Mutating a nanobody against a stress-response A/B barrel protein

A histidine on a surface helix marks the site on this target, a stress-response A/B barrel domain-containing protein from Pseudomonadota. The binder, a nanobody, lies across that helix and a neighboring strand. All structures and binding effects here come from computation, not measurement.

Target sequence: MVQHKLFVRFKPDVTELQIDHVCQSLAELAHSLSSIPAFRYGTNISPENLNKGLNHYFLLTFKDETERNRYLIHPGHKALQEVFDPMIDDIMVFDVMV

Starting nanobody: QVQLQESGGGLVQPGGSLRLSCAASGFTSSRPSVGWFRQAPGKEREFVAASYPRLGLINYADSVKGRFTISTDNAKNTVYLQMNSLNSGDTAVYYCAAPVLERLPSGEYVLVLYWGQGTQVTVSS

In silico complex, binder last:
């Protein structure tokens, strides 16, 4: 399995409603393109202050790299990037095989 | 409580057609996203088609493109899978599934999958 991990700092003027809309759309798109859909979203709860300002996380799970790659190039993903990218100040992406 | 129920399965000859229904209840949205999956004996469950009304997207597996059509009746909260030009490779139990984002008490969101119980489709000569 491939875990596709996003760690995000949103711009200060981004509302929780805006974030919720994007999360719903991301979850649905990831589900449509994964044979084993798993999606989780939340905020940092570590007290260590070592998250480098990346306070939100998204976790997507795919069966394999082929499904993850298909997700990344899908027209729906490109459409979401047009909404998502202007909302963020910084992002770290970290994929792992599990 | 979210519930899904498939119907419309049965026995059909090669080249024939069937329409499956997925009746959905317990959703807070009037337009839930619904996917269709299938599982043949001894094989893994595979994606067939899904409708994502919020995104304006409908996706099909390559093996069914041009033969299967997904549609919705929003008044009845029902999603249909029209299956045409059926062949023996389409024999399987067909499931509908709905991804629902649920908010945990912690404030986190997790995707919960709700599945129907399945309907058998058999294509035999």
């Amino acid at each position: 399995m491939v875990q596709h991990k996003l760690f995000v700092r949103f711009k200060p003027d981004v509302t929780e409603l805006q974030i919720d809309h994007v999360c719903q759309s991301l979850a649905e798109l990831a589900h449509s393109l994964s044979s084993i859909p798993a999606f989780r979203y939340g905020t940092n709860i570590s007290p260590e202050n070592l998250n480098k300002g990346l306070n939100h996380y998204f976790l997507l799970t795919f069966k394999d790299e082929t499904e993850r790659n298909r997700y990344l190039i899908h027209p729906g993903h490109k459409a979401l990037q047009e909404v998502f990218d202007p909302m963020i100040d910084d992002i770290m992406v970290f994929d792992v095989m599990v | 409580q979210v519930q899904l129920q498939e119907s419309g399965g049965g026995l059909v000859q090669p080249g024939g057609s069937l329409r499956l229904s997925c009746a959905a209840s317990g959703f807070t949205s009037s337009r839930p996203s619904v996917g269709w999956f299938r599982q043949a004996p001894g094989k893994e469950r595979e994606f067939v088609a899904a409708s994502y009304p919020r995104l304006g997207l409908i996706n099909y597996a390559d093996s069914v493109k041009g033969r299967f059509t997904i549609s919705t009746d929003n008044a009845k909260n029902t999603v249909y899978l029209q299956m045409n030009s059926l062949n023996s490779g389409d024999t399987a139990v067909y499931y509908c599934a709905a991804p629902v984002l649920e908010r945990l008490p912690s404030g986190e969101y997790v995707l919960v999958l709700y599945w129907g119980q399945g309907t058998q489709v058999t294509v035999s000569s």

Numbering is sequential along each chain, not an antibody scheme. Each round mutates the running best, initially the starting nanobody, and compares the variant with it.

Round 1 makes Leu104Phe in the binder's CDR3 loop, where the leucine only grazes target Arg40. The variant is predicted to bind about as well. The phenylalanine finds no lasting contact, suggesting that this position lies outside the working interface. Leu104 stays.

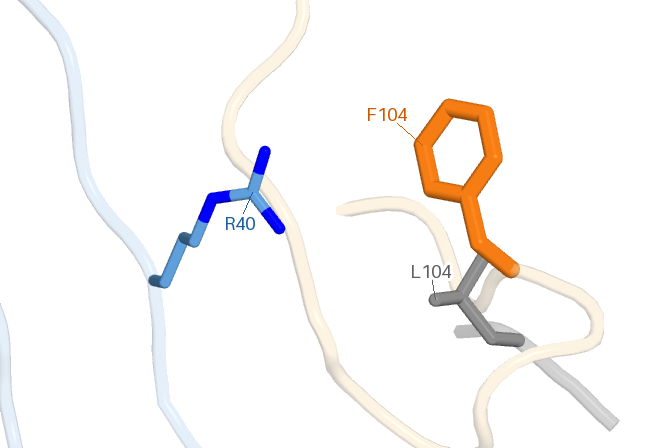
Leu104Phe near target Arg40, with the old side chain gray, the new one orange and target residues blue. Here and below, any dashes link polar atoms that lie close in one sampled model; the text follows the consensus of the predictions, so the two can differ.

Round 2 combines Leu57Ile + Leu111Phe. Binder Leu57, in CDR2, skims target Leu29, His74 and Gly76. Leu111, in CDR3, rests against target His31, Pro37 and Phe39, and forms a backbone hydrogen bond with Phe39. Set against the running best, predicted affinity comes out behind. The variant has no reliable placement, so its contacts cannot be read. A ring crowding position 111 is plausible, but the two mutations are not separated, and both are dropped.

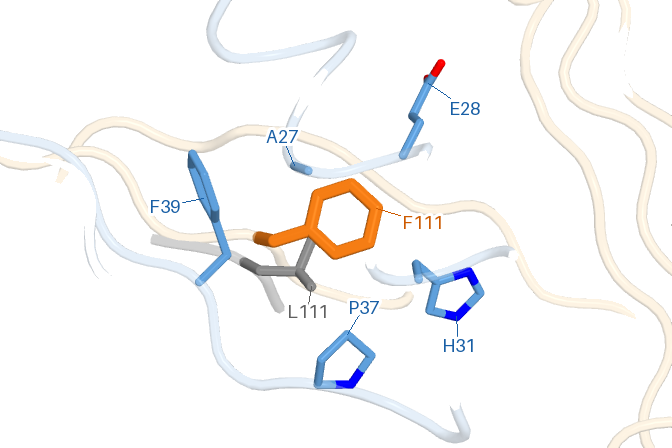
Leu111Phe with target Ala27, Glu28, His31, Pro37 and Phe39.

Round 3 tries Pro99Leu in CDR3, where the proline leans on target His31. Computed affinity holds steady. The leucine keeps that contact and also reaches target Glu28, but a greasy side chain probably earns little beside a charged one. Pro99 remains.

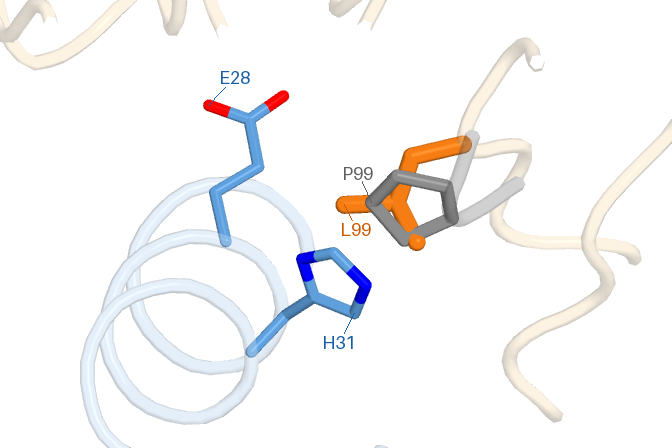
Pro99Leu with target Glu28 and His31.

Round 4 makes Ser33Ala in CDR1, removing a hydroxyl that hydrogen-bonds to target Glu28. The binder is predicted to perform like the running best. Alanine still touches Glu28, while binder Arg54 gains a hydrogen bond to target Gln24. The serine's bond seems dispensable, perhaps because water can replace it. The mutation is not kept.

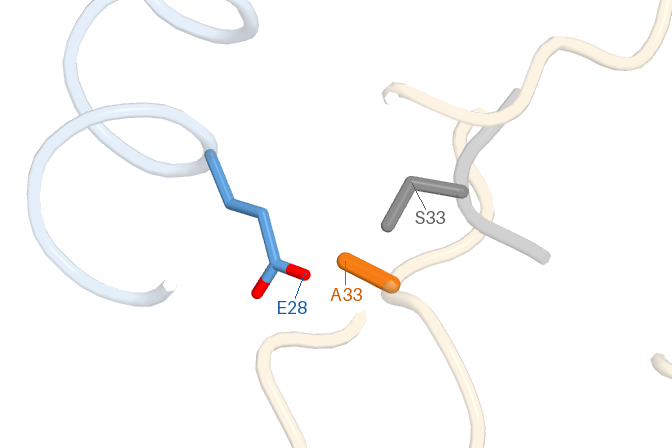
Ser33Ala beside target Glu28.

Round 5 tests Leu111Tyr alone, replacing the leucine that sits against target His31, Pro37 and Phe39. The prediction is far worse than for the running best. Again, no dependable bound structure emerges. Together with round 2, this suggests that a broad, rigid ring fits poorly where CDR3 pairs with the target's strand. Tyrosine is rejected.

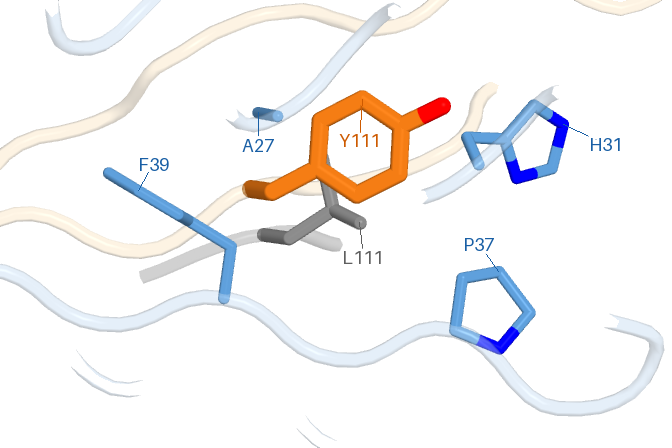
Leu111Tyr with target Ala27, His31, Pro37 and Phe39.

Round 6 brings Tyr52Phe in CDR2. The tyrosine contacts target Glu28 and Ser32, with hydrogen bonds to His31 and the Ser32 backbone. Modelled binding probably persists unchanged. Phenylalanine loses those bonds but adds contact with target Leu29, so nonpolar packing may offset the missing hydroxyl. The running best keeps Tyr52.

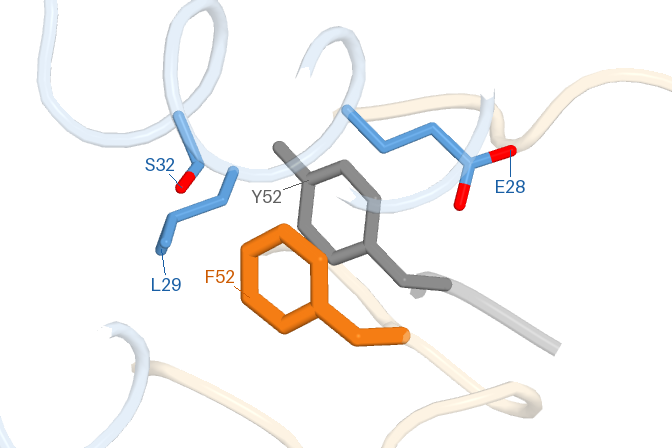
Tyr52Phe with target Glu28, Leu29 and Ser32, the old binder laid onto the new pose.

Round 7 pairs Arg54Ser + Tyr109Thr. Binder Arg54, in CDR2, lies along target His21, Gln24 and Glu28. Tyr109, in CDR3, touches target Tyr41 and bonds to it backbone to backbone. The variant is predicted to bind better. Ser54 hydrogen-bonds to Glu28, makes backbone hydrogen bonds with His21 and Glu28, and touches Gln24 and Ser25. Thr109 preserves both interactions with Tyr41. A small serine may let CDR2 settle against the helix, though neither mutation can be credited alone. Both enter the running best.

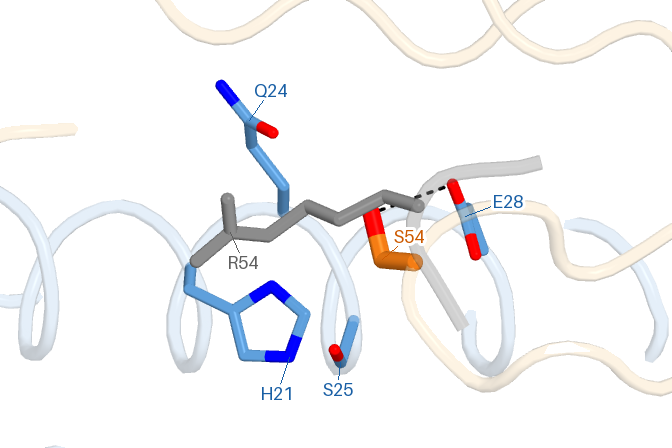
Arg54Ser with target His21, Gln24, Ser25 and Glu28, the old binder laid onto the new pose.

Round 8 applies Tyr52Asn + Ser54Tyr. Binder Tyr52 now touches target Glu28, Leu29, Ser32 and His74 and hydrogen-bonds to Ser32, while Ser54 holds its bonds to His21 and Glu28. The variant's computed affinity falls behind that of the running best. Asn52 retains only Glu28, and Tyr54 lies on Gln24, Ser25 and Glu28 without the serine's hydrogen bonds. Either loss could be responsible, and the pair is discarded.

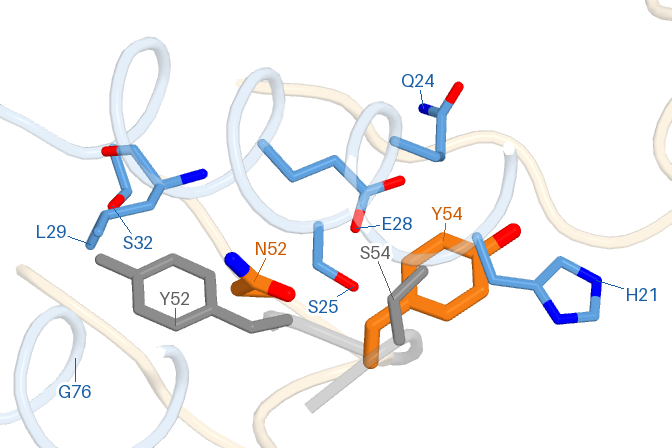
Tyr52Asn + Ser54Tyr with target His21, Gln24, Ser25, Glu28, Leu29, Ser32 and Gly76.

Round 9 makes Leu57Met, at a CDR2 position that brushes target Pro75, Gly76 and Ala79. Under this mutation, predicted affinity stays level. Methionine settles more fully against Pro75 and Gly76, but this rim of the site apparently offers little reward. Leu57 is retained.

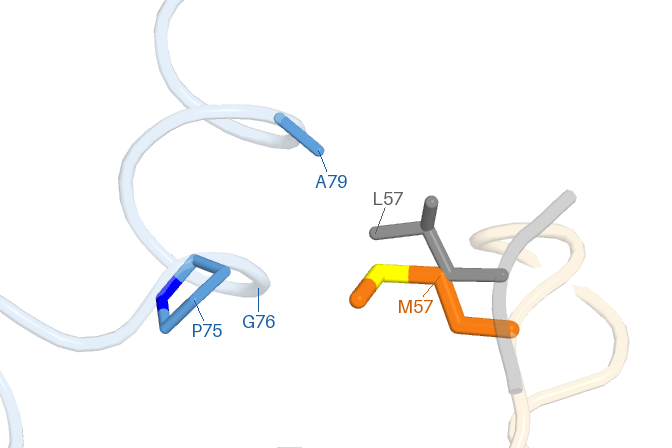
Leu57Met near target Pro75, Gly76 and Ala79.

Round 10 joins Leu55Phe + Glu108Asp. Binder Leu55, in CDR2, nestles among target Ser25, Leu29, Gly76, Ala79 and Leu80. Glu108, in CDR3, forms a salt bridge with target Arg40 and a hydrogen bond with target Tyr57. The binder is expected to underperform the running best. Asp108 keeps both polar links, whereas Phe55 touches only Ser25 and Leu80. That points to a poorly fitting ring, although the shorter acid may contribute. Neither is kept.

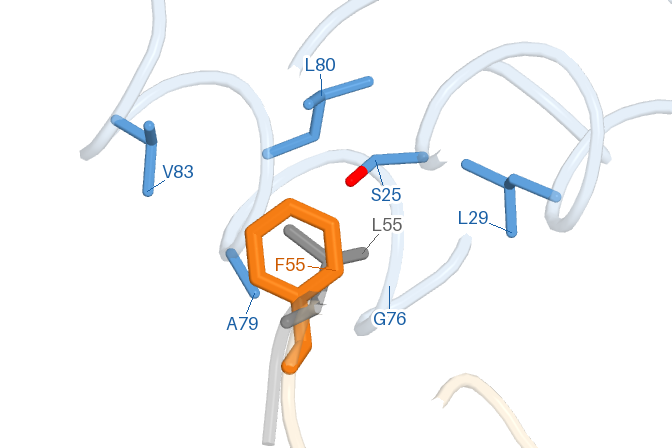
Leu55Phe with target Ser25, Leu29, Gly76, Ala79, Leu80 and Val83.

Round 11 trims CDR3 with Leu113Ala, where the leucine covers target His31. Compared with the running best, the prediction is worse. Alanine scarcely reaches His31 or Ile36, and binder Ser54 and Leu55 also lose some contacts. Uncovering the histidine with nothing offered in exchange is a likely cost. Leu113 stays in place.

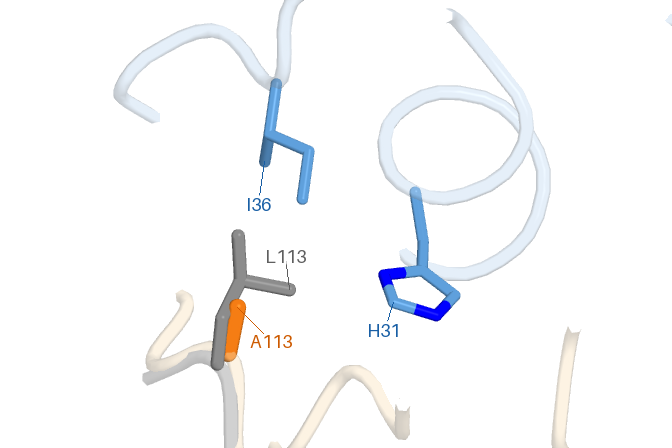
Leu113Ala near target His31 and Ile36.

Round 12 combines Ser33Arg + Leu101Ser. Binder Ser33 touches target Glu28, and Leu101, in CDR3, sits among target Cys23, Gln24, Ala27 and Phe39. Modelled binding probably deteriorates, and by a large margin. The complex cannot be placed with any certainty. Serine would leave a largely hydrophobic hollow unfilled, and arginine might crowd the helix, but their effects cannot be told apart. Both are abandoned.

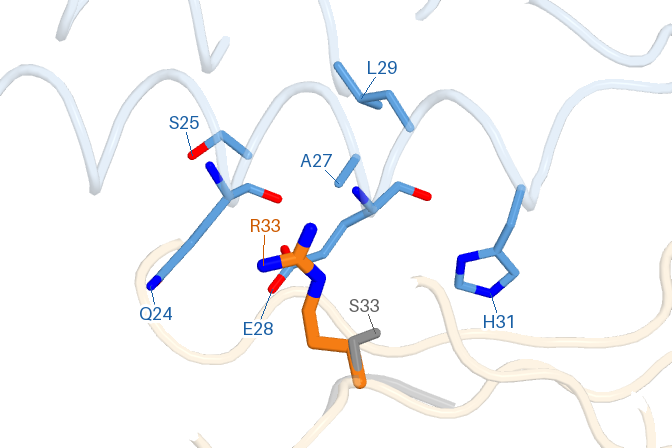
Ser33Arg with target Gln24, Ser25, Ala27, Glu28, Leu29 and His31, the variant laid onto the earlier design's pose.

Round 13 introduces Leu111Arg + Leu113Asp. Binder Leu111 now contacts target Ala27 and Phe39, with its backbone bond to Phe39, and Leu113 covers target His31. This variant is predicted to bind the target better. Arg111 keeps the leucine's interactions and adds a hydrogen bond to the backbone of target Pro37. Asp113 only skims His31 and Ile36, while framework residues Phe37 and Phe47 gain contacts with target Ile36 and Ser34, respectively. Unlike a ring, arginine's flexible stem can probably thread through this space and deliver a polar tip. That may outweigh the lost cover on His31, but neither mutation is tested alone. Both are carried forward.

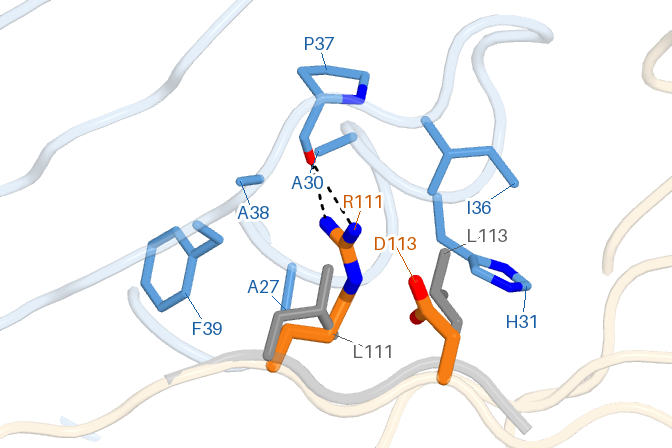
Leu111Arg + Leu113Asp with target Ala27, Ala30, His31, Ile36, Pro37, Ala38 and Phe39.

Round 14 makes Tyr52Leu, where the tyrosine touches target Glu28 and Ser32 and hydrogen-bonds to the latter. Predicted affinity comes out ahead of the running best. Leucine contacts Glu28 and Leu29, and binder Asp113 now hydrogen-bonds to target His31. A compact hydrophobe may fit here more closely than either ring, while supplying packing that asparagine lacked. Leu52 joins the running best.

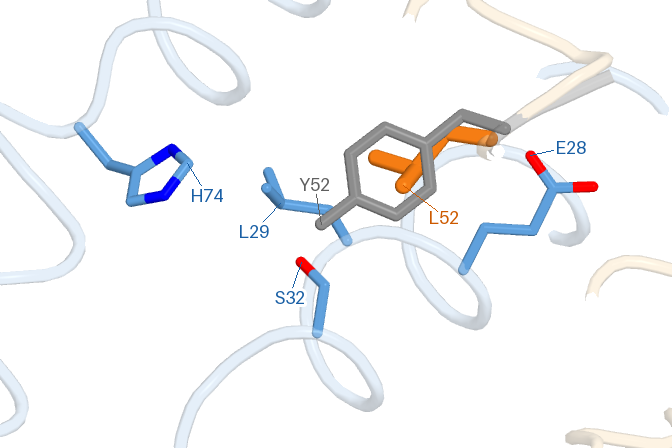
Tyr52Leu with target Glu28, Leu29, Ser32 and His74.

Round 15 pairs Leu101Phe + Thr109Ser. Binder Leu101 occupies the hollow formed by target Cys23, Gln24, Ala27 and Phe39, and Thr109 touches and backbone-bonds to target Tyr41. Computed affinity goes down sharply. Phe101 loses Ala27, and Ser109 keeps the backbone bond but no longer rests against Tyr41. An oversized ring, a missing methyl group or both could explain the drop. The pair is set aside.

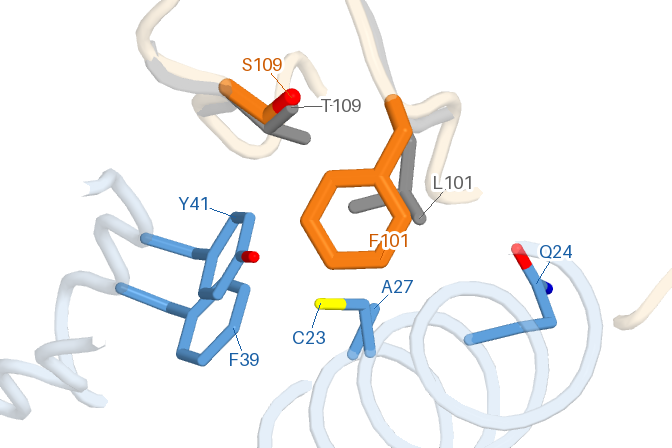
Leu101Phe + Thr109Ser with target Cys23, Gln24, Ala27, Phe39 and Tyr41.

Round 16 tries Ala98Thr in CDR3, where the alanine makes only glancing contact with target His31. The binder is predicted to outperform the running best. Threonine is just as marginal, so its own contacts do not explain the gain. Binder Phe47 now meets His31 and Pro99 reaches target Ala27 and Glu28, although Arg111 loses its backbone bond to target Phe39. The branched side chain may subtly reposition the loop. Thr98 is kept.

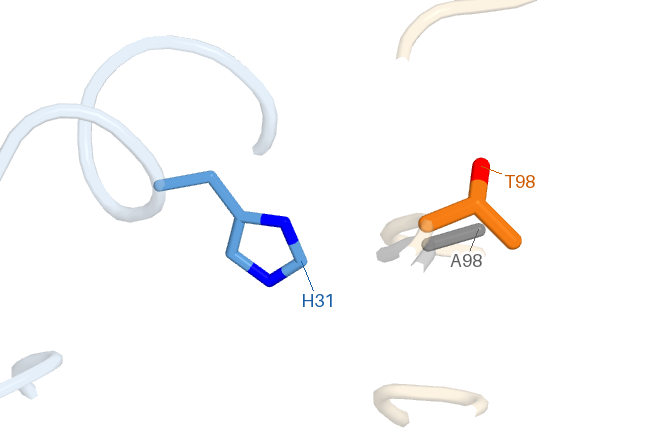
Ala98Thr beside target His31.

Round 17 tests Leu101Tyr alone, replacing the leucine held among target Cys23, Gln24, Ala27 and Phe39. The prediction, relative to the running best, is far worse. Tyrosine touches only Cys23, and binder Phe47 and Asn59 lose their hydrogen bonds to target Ser34 and Ser32, respectively. The hollow seems sized for leucine, which also fits the results of the variants carrying serine or phenylalanine. Leu101 stays.

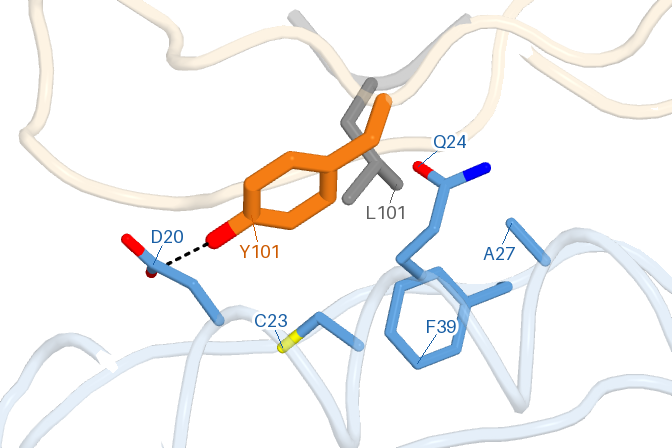
Leu101Tyr with target Asp20, Cys23, Gln24, Ala27 and Phe39.

The best design overall is that of round 16, carrying Tyr52Leu + Arg54Ser + Ala98Thr + Tyr109Thr + Leu111Arg + Leu113Asp. It is predicted to bind far better than the starting nanobody, and its interface is modelled with confidence.

Final nanobody: QVQLQESGGGLVQPGGSLRLSCAASGFTSSRPSVGWFRQAPGKEREFVAASLPSLGLINYADSVKGRFTISTDNAKNTVYLQMNSLNSGDTAVYYCATPVLERLPSGETVRVDYWGQGTQVTVSS

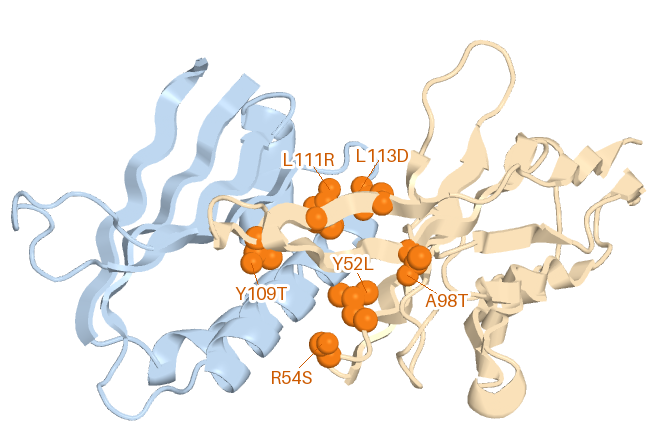
The whole final complex, with the target pale blue, the binder pale orange and side chains that differ from the start as orange spheres.

For this target, the predictions favor close-fitting side chains over added bulk. In CDR3, they favor leucine at binder position 101 for the hollow between target Ala27 and Phe39, and flexible arginine at 111, paired with aspartate at 113 beside target His31. Threonine suits 98, apparently indirectly. Along the target's strand, the best design uses binder Thr109 against Tyr41 and an acid at 108 against Arg40 and Tyr57. In CDR2, the predictions favor leucines at 52 and 55, facing target Leu29 and Leu80, and a small hydrogen-bonding serine at 54, facing target His21 and Glu28.

They argue against aromatic rings at binder positions 101 and 111 and against cutting 113 back to alanine. More tentatively, since these came in pairs, they disfavor rings at 54 and 55, asparagine at 52, arginine at 33 and serine at 101 or 109. Swapping one hydrophobe for another at 57, 99 or 104 brings no predicted gain.